Scientist: Which surface of the target does this 86-residue minibinder cover? The target is the ferredoxin subunit of a biphenyl dioxygenase system from Pseudomonadota.

Target sequence: MSDWVDVAAIGDFPAGAVRSVEVDGAQVAVFNVDGTCYAIEDICPHDGGILTGGVVEGDVVVCPRHGARFCIRTGKVLAPPAYEDVVAFPVRIEAGVVQVRDDRWD

Starting binder: SKLLLKALLKLKKDLDDFILKVKKGDKNVIKELEKKIEKFKKEEGAKEIYEELMKILKEGKGSDKEKIKAARKLVQQAIVEAYQAQ

Predicted starting complex, target first:
Amino acid sequence: MSDWVDVAAIGDFPAGAVRSVEVDGAQVAVFNVDGTCYAIEDICPHDGGILTGGVVEGDVVVCPRHGARFCIRTGKVLAPPAYEDVVAFPVRIEAGVVQVRDDRWD
Amino acid sequence: SKLLLKALLKLKKDLDDFILKVKKGDKNVIKELEKKIEKFKKEEGAKEIYEELMKILKEGKGSDKEKIKAARKLVQQAIVEAYQAQ
Repeated sequence: MSDWVDVAAIGDFPAGAVRSVEVDGAQVAVFNVDGTCYAIEDICPHDGGILTGGVVEGDVVVCPRHGARFCIRTGKVLAPPAYEDVVAFPVRIEAGVVQVRDDRWD
Repeated sequence: SKLLLKALLKLKKDLDDFILKVKKGDKNVIKELEKKIEKFKKEEGAKEIYEELMKILKEGKGSDKEKIKAARKLVQQAIVEAYQAQ
């Protein structure tokens, strides 16, 4: 079973906050969308663009390189030039700390 | 280069597929991964990345899981660097 990785204390991670963390060899973008935290893989599958460097429009992140769009809540691709989803990761708040893990290793 | 970045993205996908093989306890996971990395070696600009990947697989003391995690981290860093170089 993979371990939970700390992202931030909840008080340091308000609505609109974004942070990239390494989780079990994956680079993971963590977002606070209107008080709910979500995590998706940080690397655009089309062009290697780093999603935490992109524009966030509600629950959509826009790849900074060529503008592919992904749902932050689910990792699903929403607009070209990407045609593949990114991985979504489980997130929790435990003892006041936002945590993420890569459950693919379970 | 653009070709190197594409090859790295493909290798990243391959590494993700090997997660399932490690979970199943397959005995030949590292040998199969080495074959994929040998194929990657032929890409222009891949030599240094190839050498570091093989060092992880052959010289690493960790489990297959830890080796795959380390290899994946190296490939992701290489993707970032290749992306920023364009």

Colleague: It covers strands and loops around target residues Glu22 to Gln27 and Glu41 to Gly49, rich in acidic side chains and glycines, along with Arg65, Glu84, Arg104 and Trp105. The binder meets them mainly with helices 1 and 4. All structures and binding outcomes here are computed, not measured in a lab.

Scientist: Could mutating binder lysine 12 to glutamate, aspartate 16 to phenylalanine, glutamine 76 to methionine and isoleucine 79 to glutamine boost binding?

Colleague: No, predicted binding falls sharply, and no reliable pose emerges. In the parent sequence, our best so far, Lys12 and Asp16 form salt bridges with target Glu41 and Arg104, while Gln76 and Ile79 rest against target Ala26, Gln27 and Ile43. Removing both charge pairs may hurt, but the four effects can't be separated.

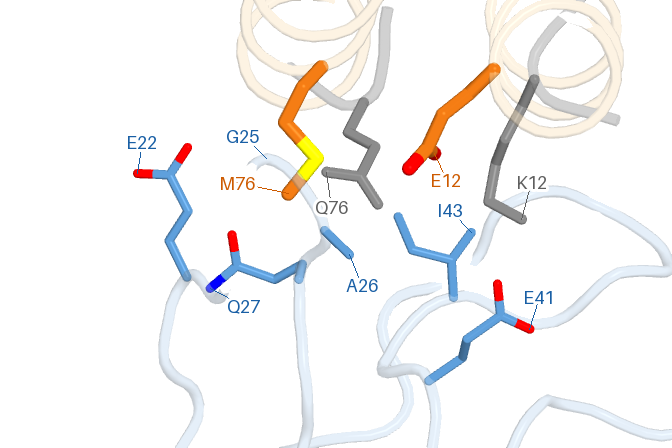
Glutamine 76 to methionine and lysine 12 to glutamate near target Gln27, Glu41 and Ile43, with old side chains gray, new ones orange and target residues blue. Throughout, dashed lines are the polar contacts of just the one model drawn; the text follows the consensus of the predictions, so the two can differ.

Scientist: What's the outcome of glutamine 76 to phenylalanine alone?

Colleague: A predicted improvement, so this variant becomes the parent sequence. On helix 4, the glutamine touches target Ala26 and hydrogen-bonds to the Gln27 backbone. The ring instead lies against target Ile43, suggesting that covering this hydrophobic side chain is worth more than the hydrogen bond.

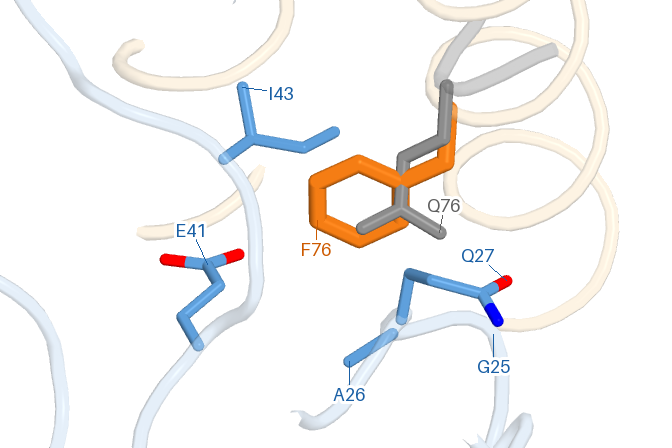
Glutamine 76 to phenylalanine, with target Ala26, Gln27 and Ile43.

Scientist: Does changing lysine 65 to isoleucine, lysine 69 to glutamate, and both tyrosine 83 and glutamine 86 to tryptophan weaken the interaction?

Colleague: Yes, greatly in the prediction, which cannot place the binder with confidence. Both lysines normally flank target Trp105, with binder Lys69 also pairing with target Asp24, while Tyr83 and Gln86 reach target Arg65. Charge reversal beside an aspartate is one plausible cause among several.

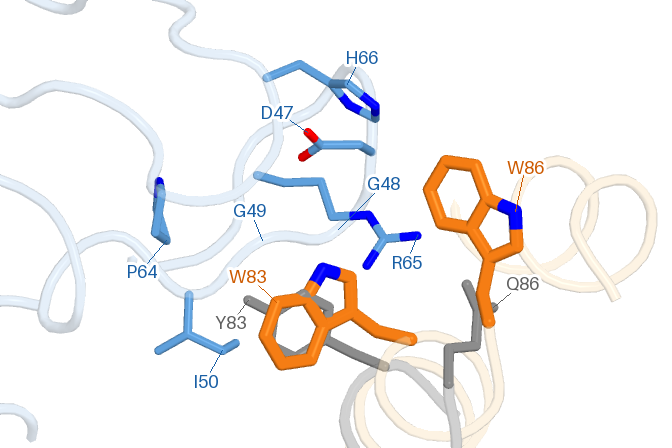
Tyrosine 83 and glutamine 86 to tryptophan, with target Gly49, Ile50 and Arg65.

Scientist: Is the lysine 73 to aspartate variant an improvement over the parent sequence?

Colleague: No, it's a predicted step backward. This helix 4 lysine lies along target Glu22 and shares a backbone hydrogen bond with Gly25, whereas aspartate only grazes target Asp24 and Gly25. A short acid probably suits this acidic patch poorly.

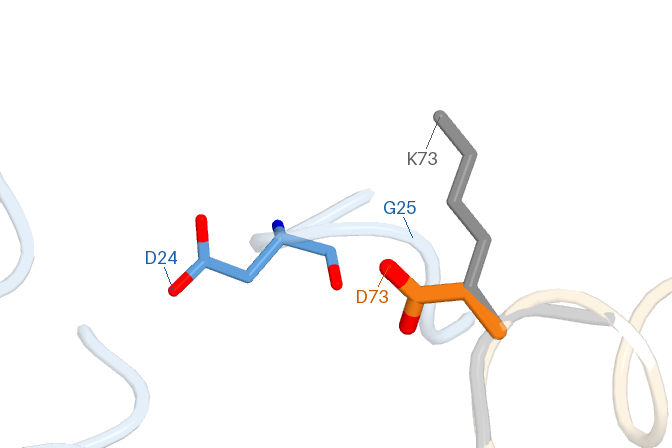
Lysine 73 to aspartate near target Asp24 and Gly25, with the old binder laid onto the new pose.

Scientist: Is leucine 5 to methionine tolerated without loss of affinity?

Colleague: Yes, predicted affinity is about unchanged, and the parent sequence keeps leucine. Early in helix 1, leucine just brushes target Asp47 and Arg65. Methionine reaches target Gly48, but that peripheral contact seems to add little.

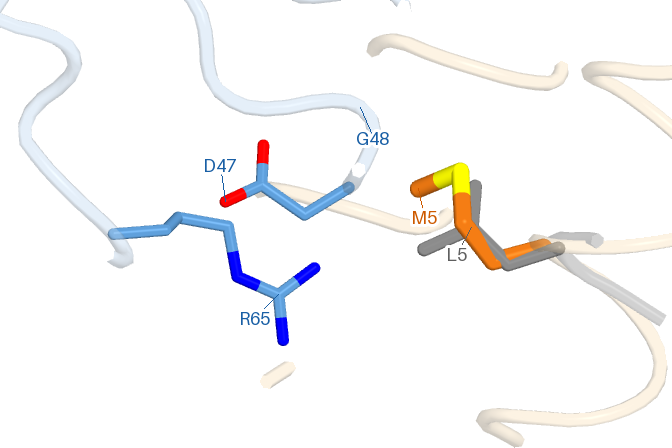
Leucine 5 to methionine, with target Asp47, Gly48 and Arg65.

Scientist: Could leucine 9 to phenylalanine boost binding?

Colleague: No, it is expected to reduce binding. This helix 1 leucine sits against target Asp47 and Gly48. Phenylalanine keeps both and adds Ile43, but binder Val22 loses target Trp105. The larger side chain may change how the helix sits.

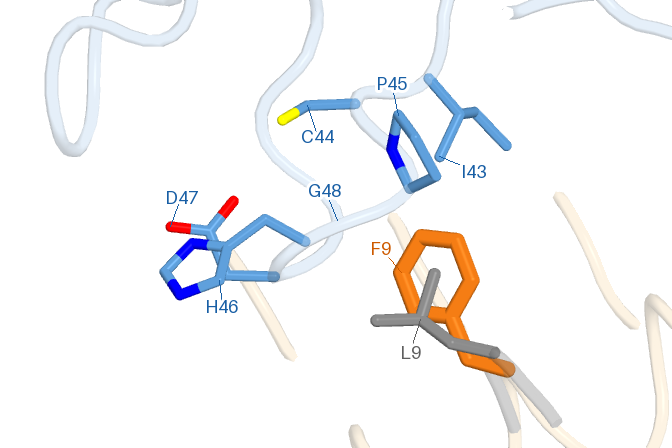
Leucine 9 to phenylalanine, with target Ile43, Asp47 and Gly48.

Scientist: What comes of combining aspartate 16 to glutamate, isoleucine 19 to valine, arginine 72 to glutamate and tyrosine 83 to serine?

Colleague: No meaningful shift is predicted, and none is kept. Binder positions 16 and 19 lose target Arg104, but Glu72 forms a salt bridge with it where two arginines had been close. Ser83 trades the ring's packing for hydrogen bonds to target Arg65 and the Gly48 backbone. Gains and losses may cancel.

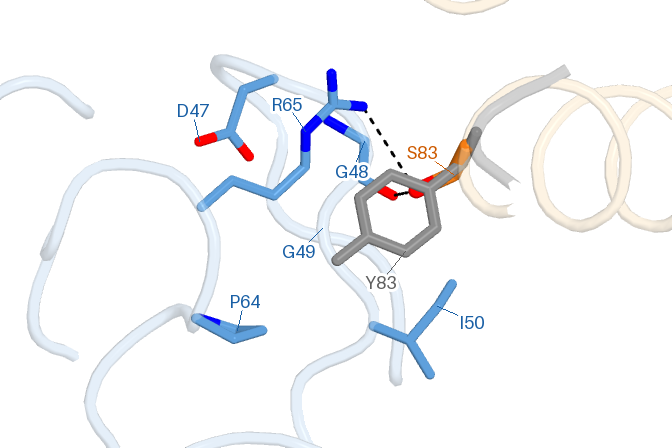
Tyrosine 83 to serine, with target Gly48, Gly49, Ile50 and Arg65.

Scientist: Does leucine 9 to arginine weaken the interaction?

Colleague: Yes, the modelled interaction weakens. Arginine gives up target Gly48 and hydrogen-bonds to the backbone of target Pro45 and His46. Since phenylalanine also adds contacts yet fares worse, I infer that compact leucine fits this loop better than larger side chains.

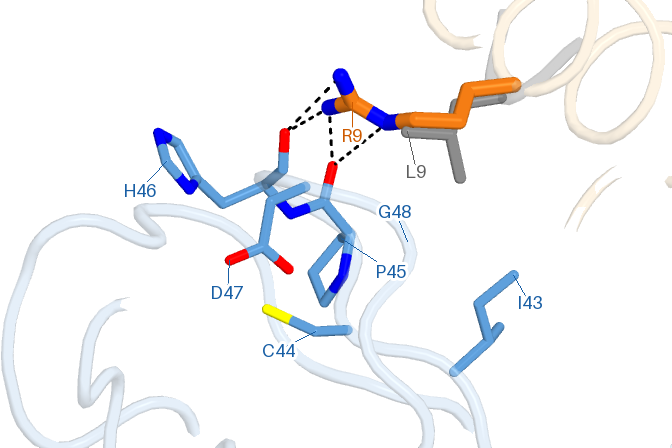
Leucine 9 to arginine, with target Pro45, His46, Asp47 and Gly48.

Scientist: Is a variant with isoleucine 37 to valine, glutamate 66 to aspartate, and glutamines 77 and 84 to glutamate an improvement?

Colleague: Yes, a predicted improvement, and all four enter the parent sequence. Position 37 is on helix 2 and the others on helix 4. None has a steady target contact beforehand, and afterward binder Glu84 merely skims target Arg65. Elsewhere, binder Ile79 and Val80 gain target Gly48 and Ile50, while Gln86 loses its bond to target Arg65. These contacts don't clearly explain the gain or single out a mutation.

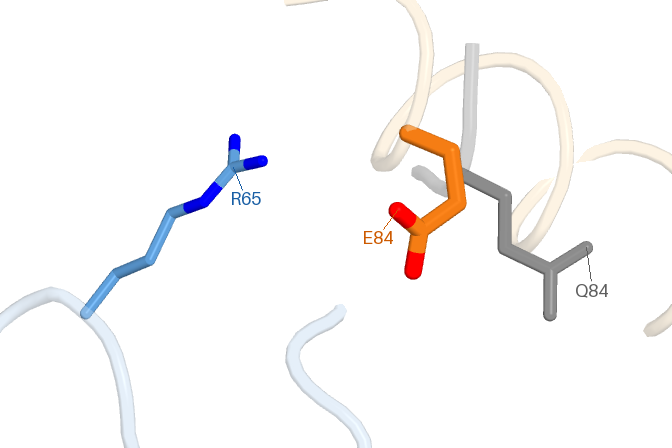
Binder glutamine 84 to glutamate, with target Arg65.

Scientist: Is aspartate 16 to glutamate tolerated on its own?

Colleague: No, predicted affinity drops steeply. This helix 1 residue loses its salt bridge to target Arg104 while staying near the like charge of target Glu41. Binder Ile79 and Val80 also lose their new contacts. The extra methylene probably positions the charge less well.

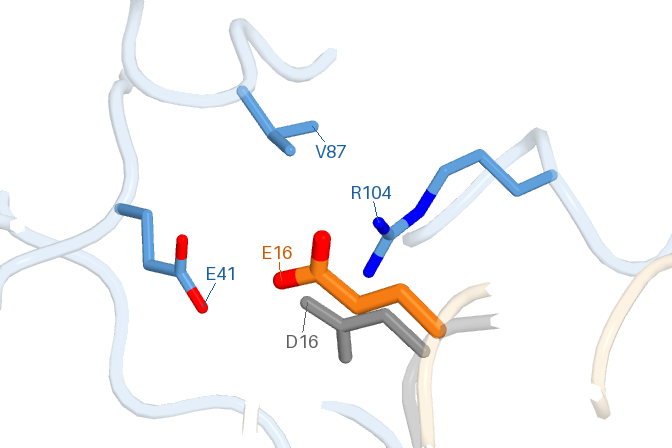
Aspartate 16 to glutamate, with target Glu41, Val87 and Arg104.

Scientist: Could arginine 72 to lysine boost binding?

Colleague: Yes, predicted binding rises, and lysine joins the parent sequence. From helix 4, both residues lie against target Gly25 and Ala26, near the like charge of Arg104. Lysine gives up a salt bridge to target Asp102 and a hydrogen bond to the Asp24 backbone, so the contacts don't explain the gain. Perhaps its smaller tip fits more easily.

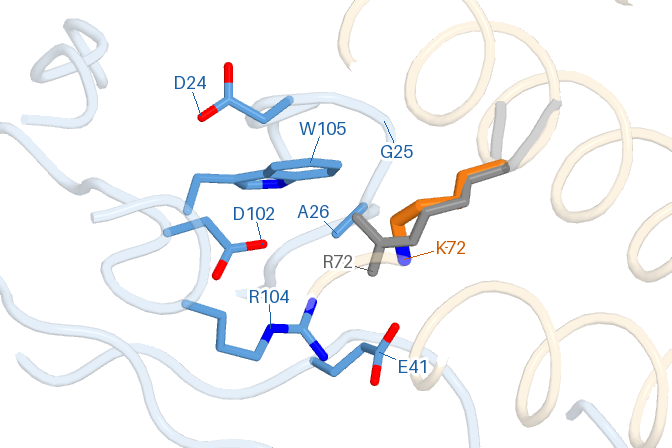
Arginine 72 to lysine, with target Gly25, Ala26, Asp102 and Arg104.

Scientist: What's the outcome of leucine 9 to aspartate, aspartate 16 to glutamate, alanine 71 to glycine and phenylalanine 76 to tyrosine?

Colleague: A large predicted reduction, with no dependable pose. Aspartate replaces a leucine beside acidic target Asp47, and tyrosine adds a hydroxyl to a ring that now meets target Gln27, Ile43 and Ile50. Binder Ala71 has no steady target contact, but glycine can loosen a helix. Any of these, or the longer acid at 16, could contribute.

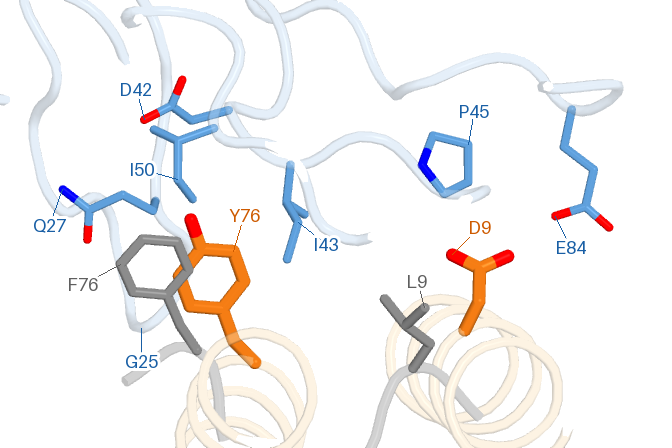
Phenylalanine 76 to tyrosine and leucine 9 to aspartate, with target Gln27, Ile43, Pro45 and Ile50.

Scientist: Does isoleucine 19 to leucine weaken the interaction?

Colleague: Yes, the computed interaction is far weaker. On helix 1, isoleucine touches target Arg104 and Trp105. Leucine keeps only the tryptophan, which gains binder Leu20 but loses binder Lys65 and Ile68. Moving a single branch seems to rearrange the packing around that ring.

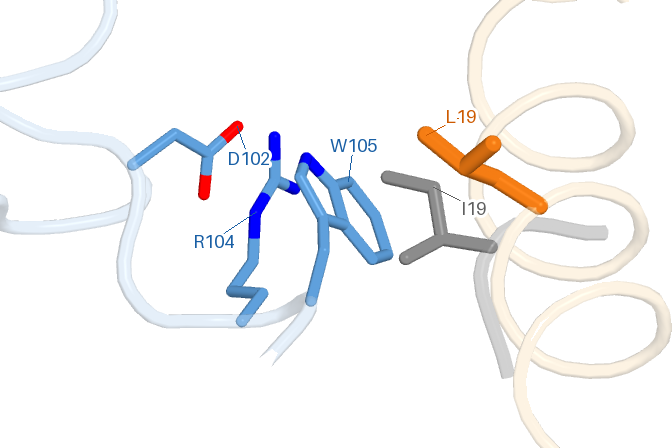
Isoleucine 19 to leucine, with target Asp102, Arg104 and Trp105.

Scientist: Is isoleucine 19 to phenylalanine an improvement over the parent sequence?

Colleague: No, it's a large step backward in the prediction. The ring also keeps target Trp105 and loses Arg104, while distant binder Tyr83 loses target Asp47 and Gly48. Branching close to the backbone may matter here. Valine shares that shape and appears in a level variant, though with other mutations.

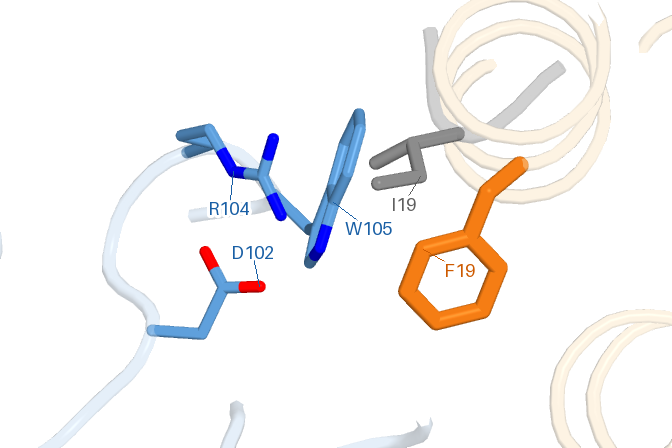
Isoleucine 19 to phenylalanine, with target Asp102, Arg104 and Trp105.

Scientist: Are lysine 65 to tyrosine, isoleucine 79 to methionine, and both tyrosine 83 and glutamine 86 to glutamate tolerated together?

Colleague: No, much of the predicted affinity is lost, and the pose is uncertain. In the parent sequence, Lys65 meets target Trp105, Ile79 meets target Gly48, and Gln86 hardly reaches the target. Binder Tyr83 covers target Asp47 to Gly49 and hydrogen-bonds to Arg65. A flat ring suits exposed glycines, so its removal may matter, but this variant doesn't isolate it.

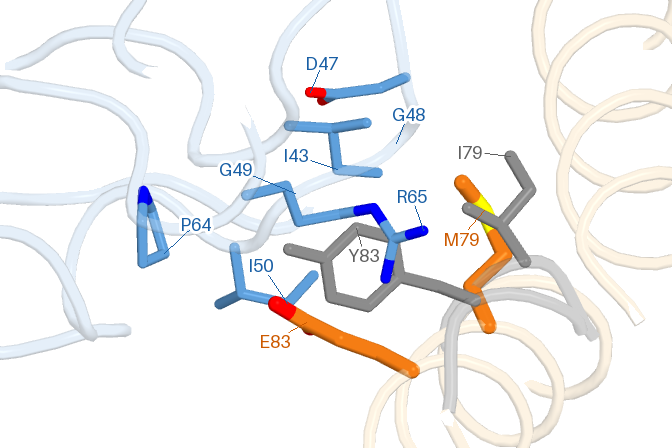
Tyrosine 83 to glutamate and isoleucine 79 to methionine, with target Asp47, Gly48, Gly49 and Arg65.

Scientist: Could lysine 13 to tyrosine boost binding?

Colleague: No, predicted binding stays level, and lysine remains. This helix 1 position exchanges a salt bridge with target Glu84 for packing against target Pro45, apparently an even trade.

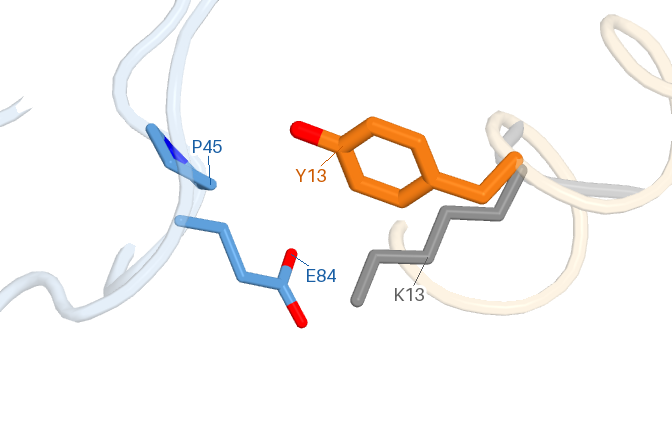
Lysine 13 to tyrosine, with target Pro45 and Glu84.

Scientist: What's the outcome of aspartate 16 to glutamate now that the binder has Lys72?

Colleague: A predicted reduction. This time glutamate keeps the salt bridge to target Arg104 and, like aspartate, sits near target Glu41. A broken bridge therefore can't be the whole explanation, and the shorter acid may simply fit better between these charges.

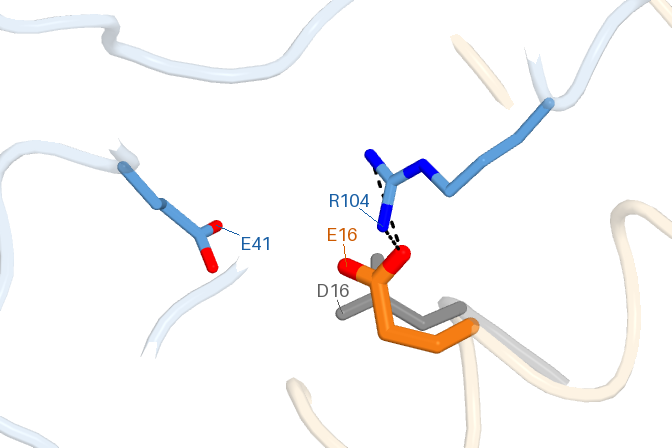
Aspartate 16 to glutamate, with target Glu41 and Arg104.

Scientist: Which design is best overall?

Colleague: The one carrying isoleucine 37 to valine, glutamate 66 to aspartate, arginine 72 to lysine, glutamine 76 to phenylalanine, and glutamines 77 and 84 to glutamate. It is predicted to bind far better than the start, with a confidently modelled interface.

Final binder: SKLLLKALLKLKKDLDDFILKVKKGDKNVIKELEKKVEKFKKEEGAKEIYEELMKILKEGKGSDKDKIKAAKKLVFEAIVEAYEAQ

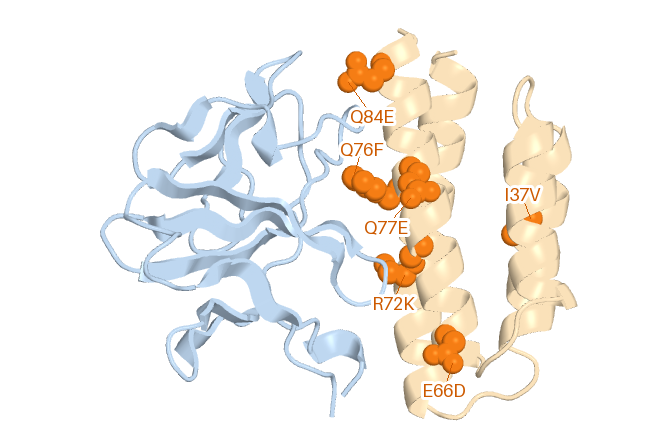
The whole final complex, with the target pale blue, the binder pale orange and side chains that differ from the start as orange spheres.

Scientist: So what does this target want from a binder?

Colleague: On helix 4, the predictions favor phenylalanine at 76 against target Ile43 and Ile50, lysine over arginine at 72, and lysine over aspartate at 73 beside target Glu22. On helix 1, they favor leucine at 9 against target Asp47 and Gly48, aspartate at 16 by target Arg104, and isoleucine at 19 against target Arg104 and Trp105. Positions 5 and 13 allow some variation.

The modelled interface also uses binder Lys12 and Lys69 opposite target acids, Lys65 beside target Trp105, and Tyr83 over the glycine loop, though none is tested alone. The predictions disfavor larger residues at 9, a longer acid alone at 16, leucine or phenylalanine at 19, and variants that put new acids beside the target's own.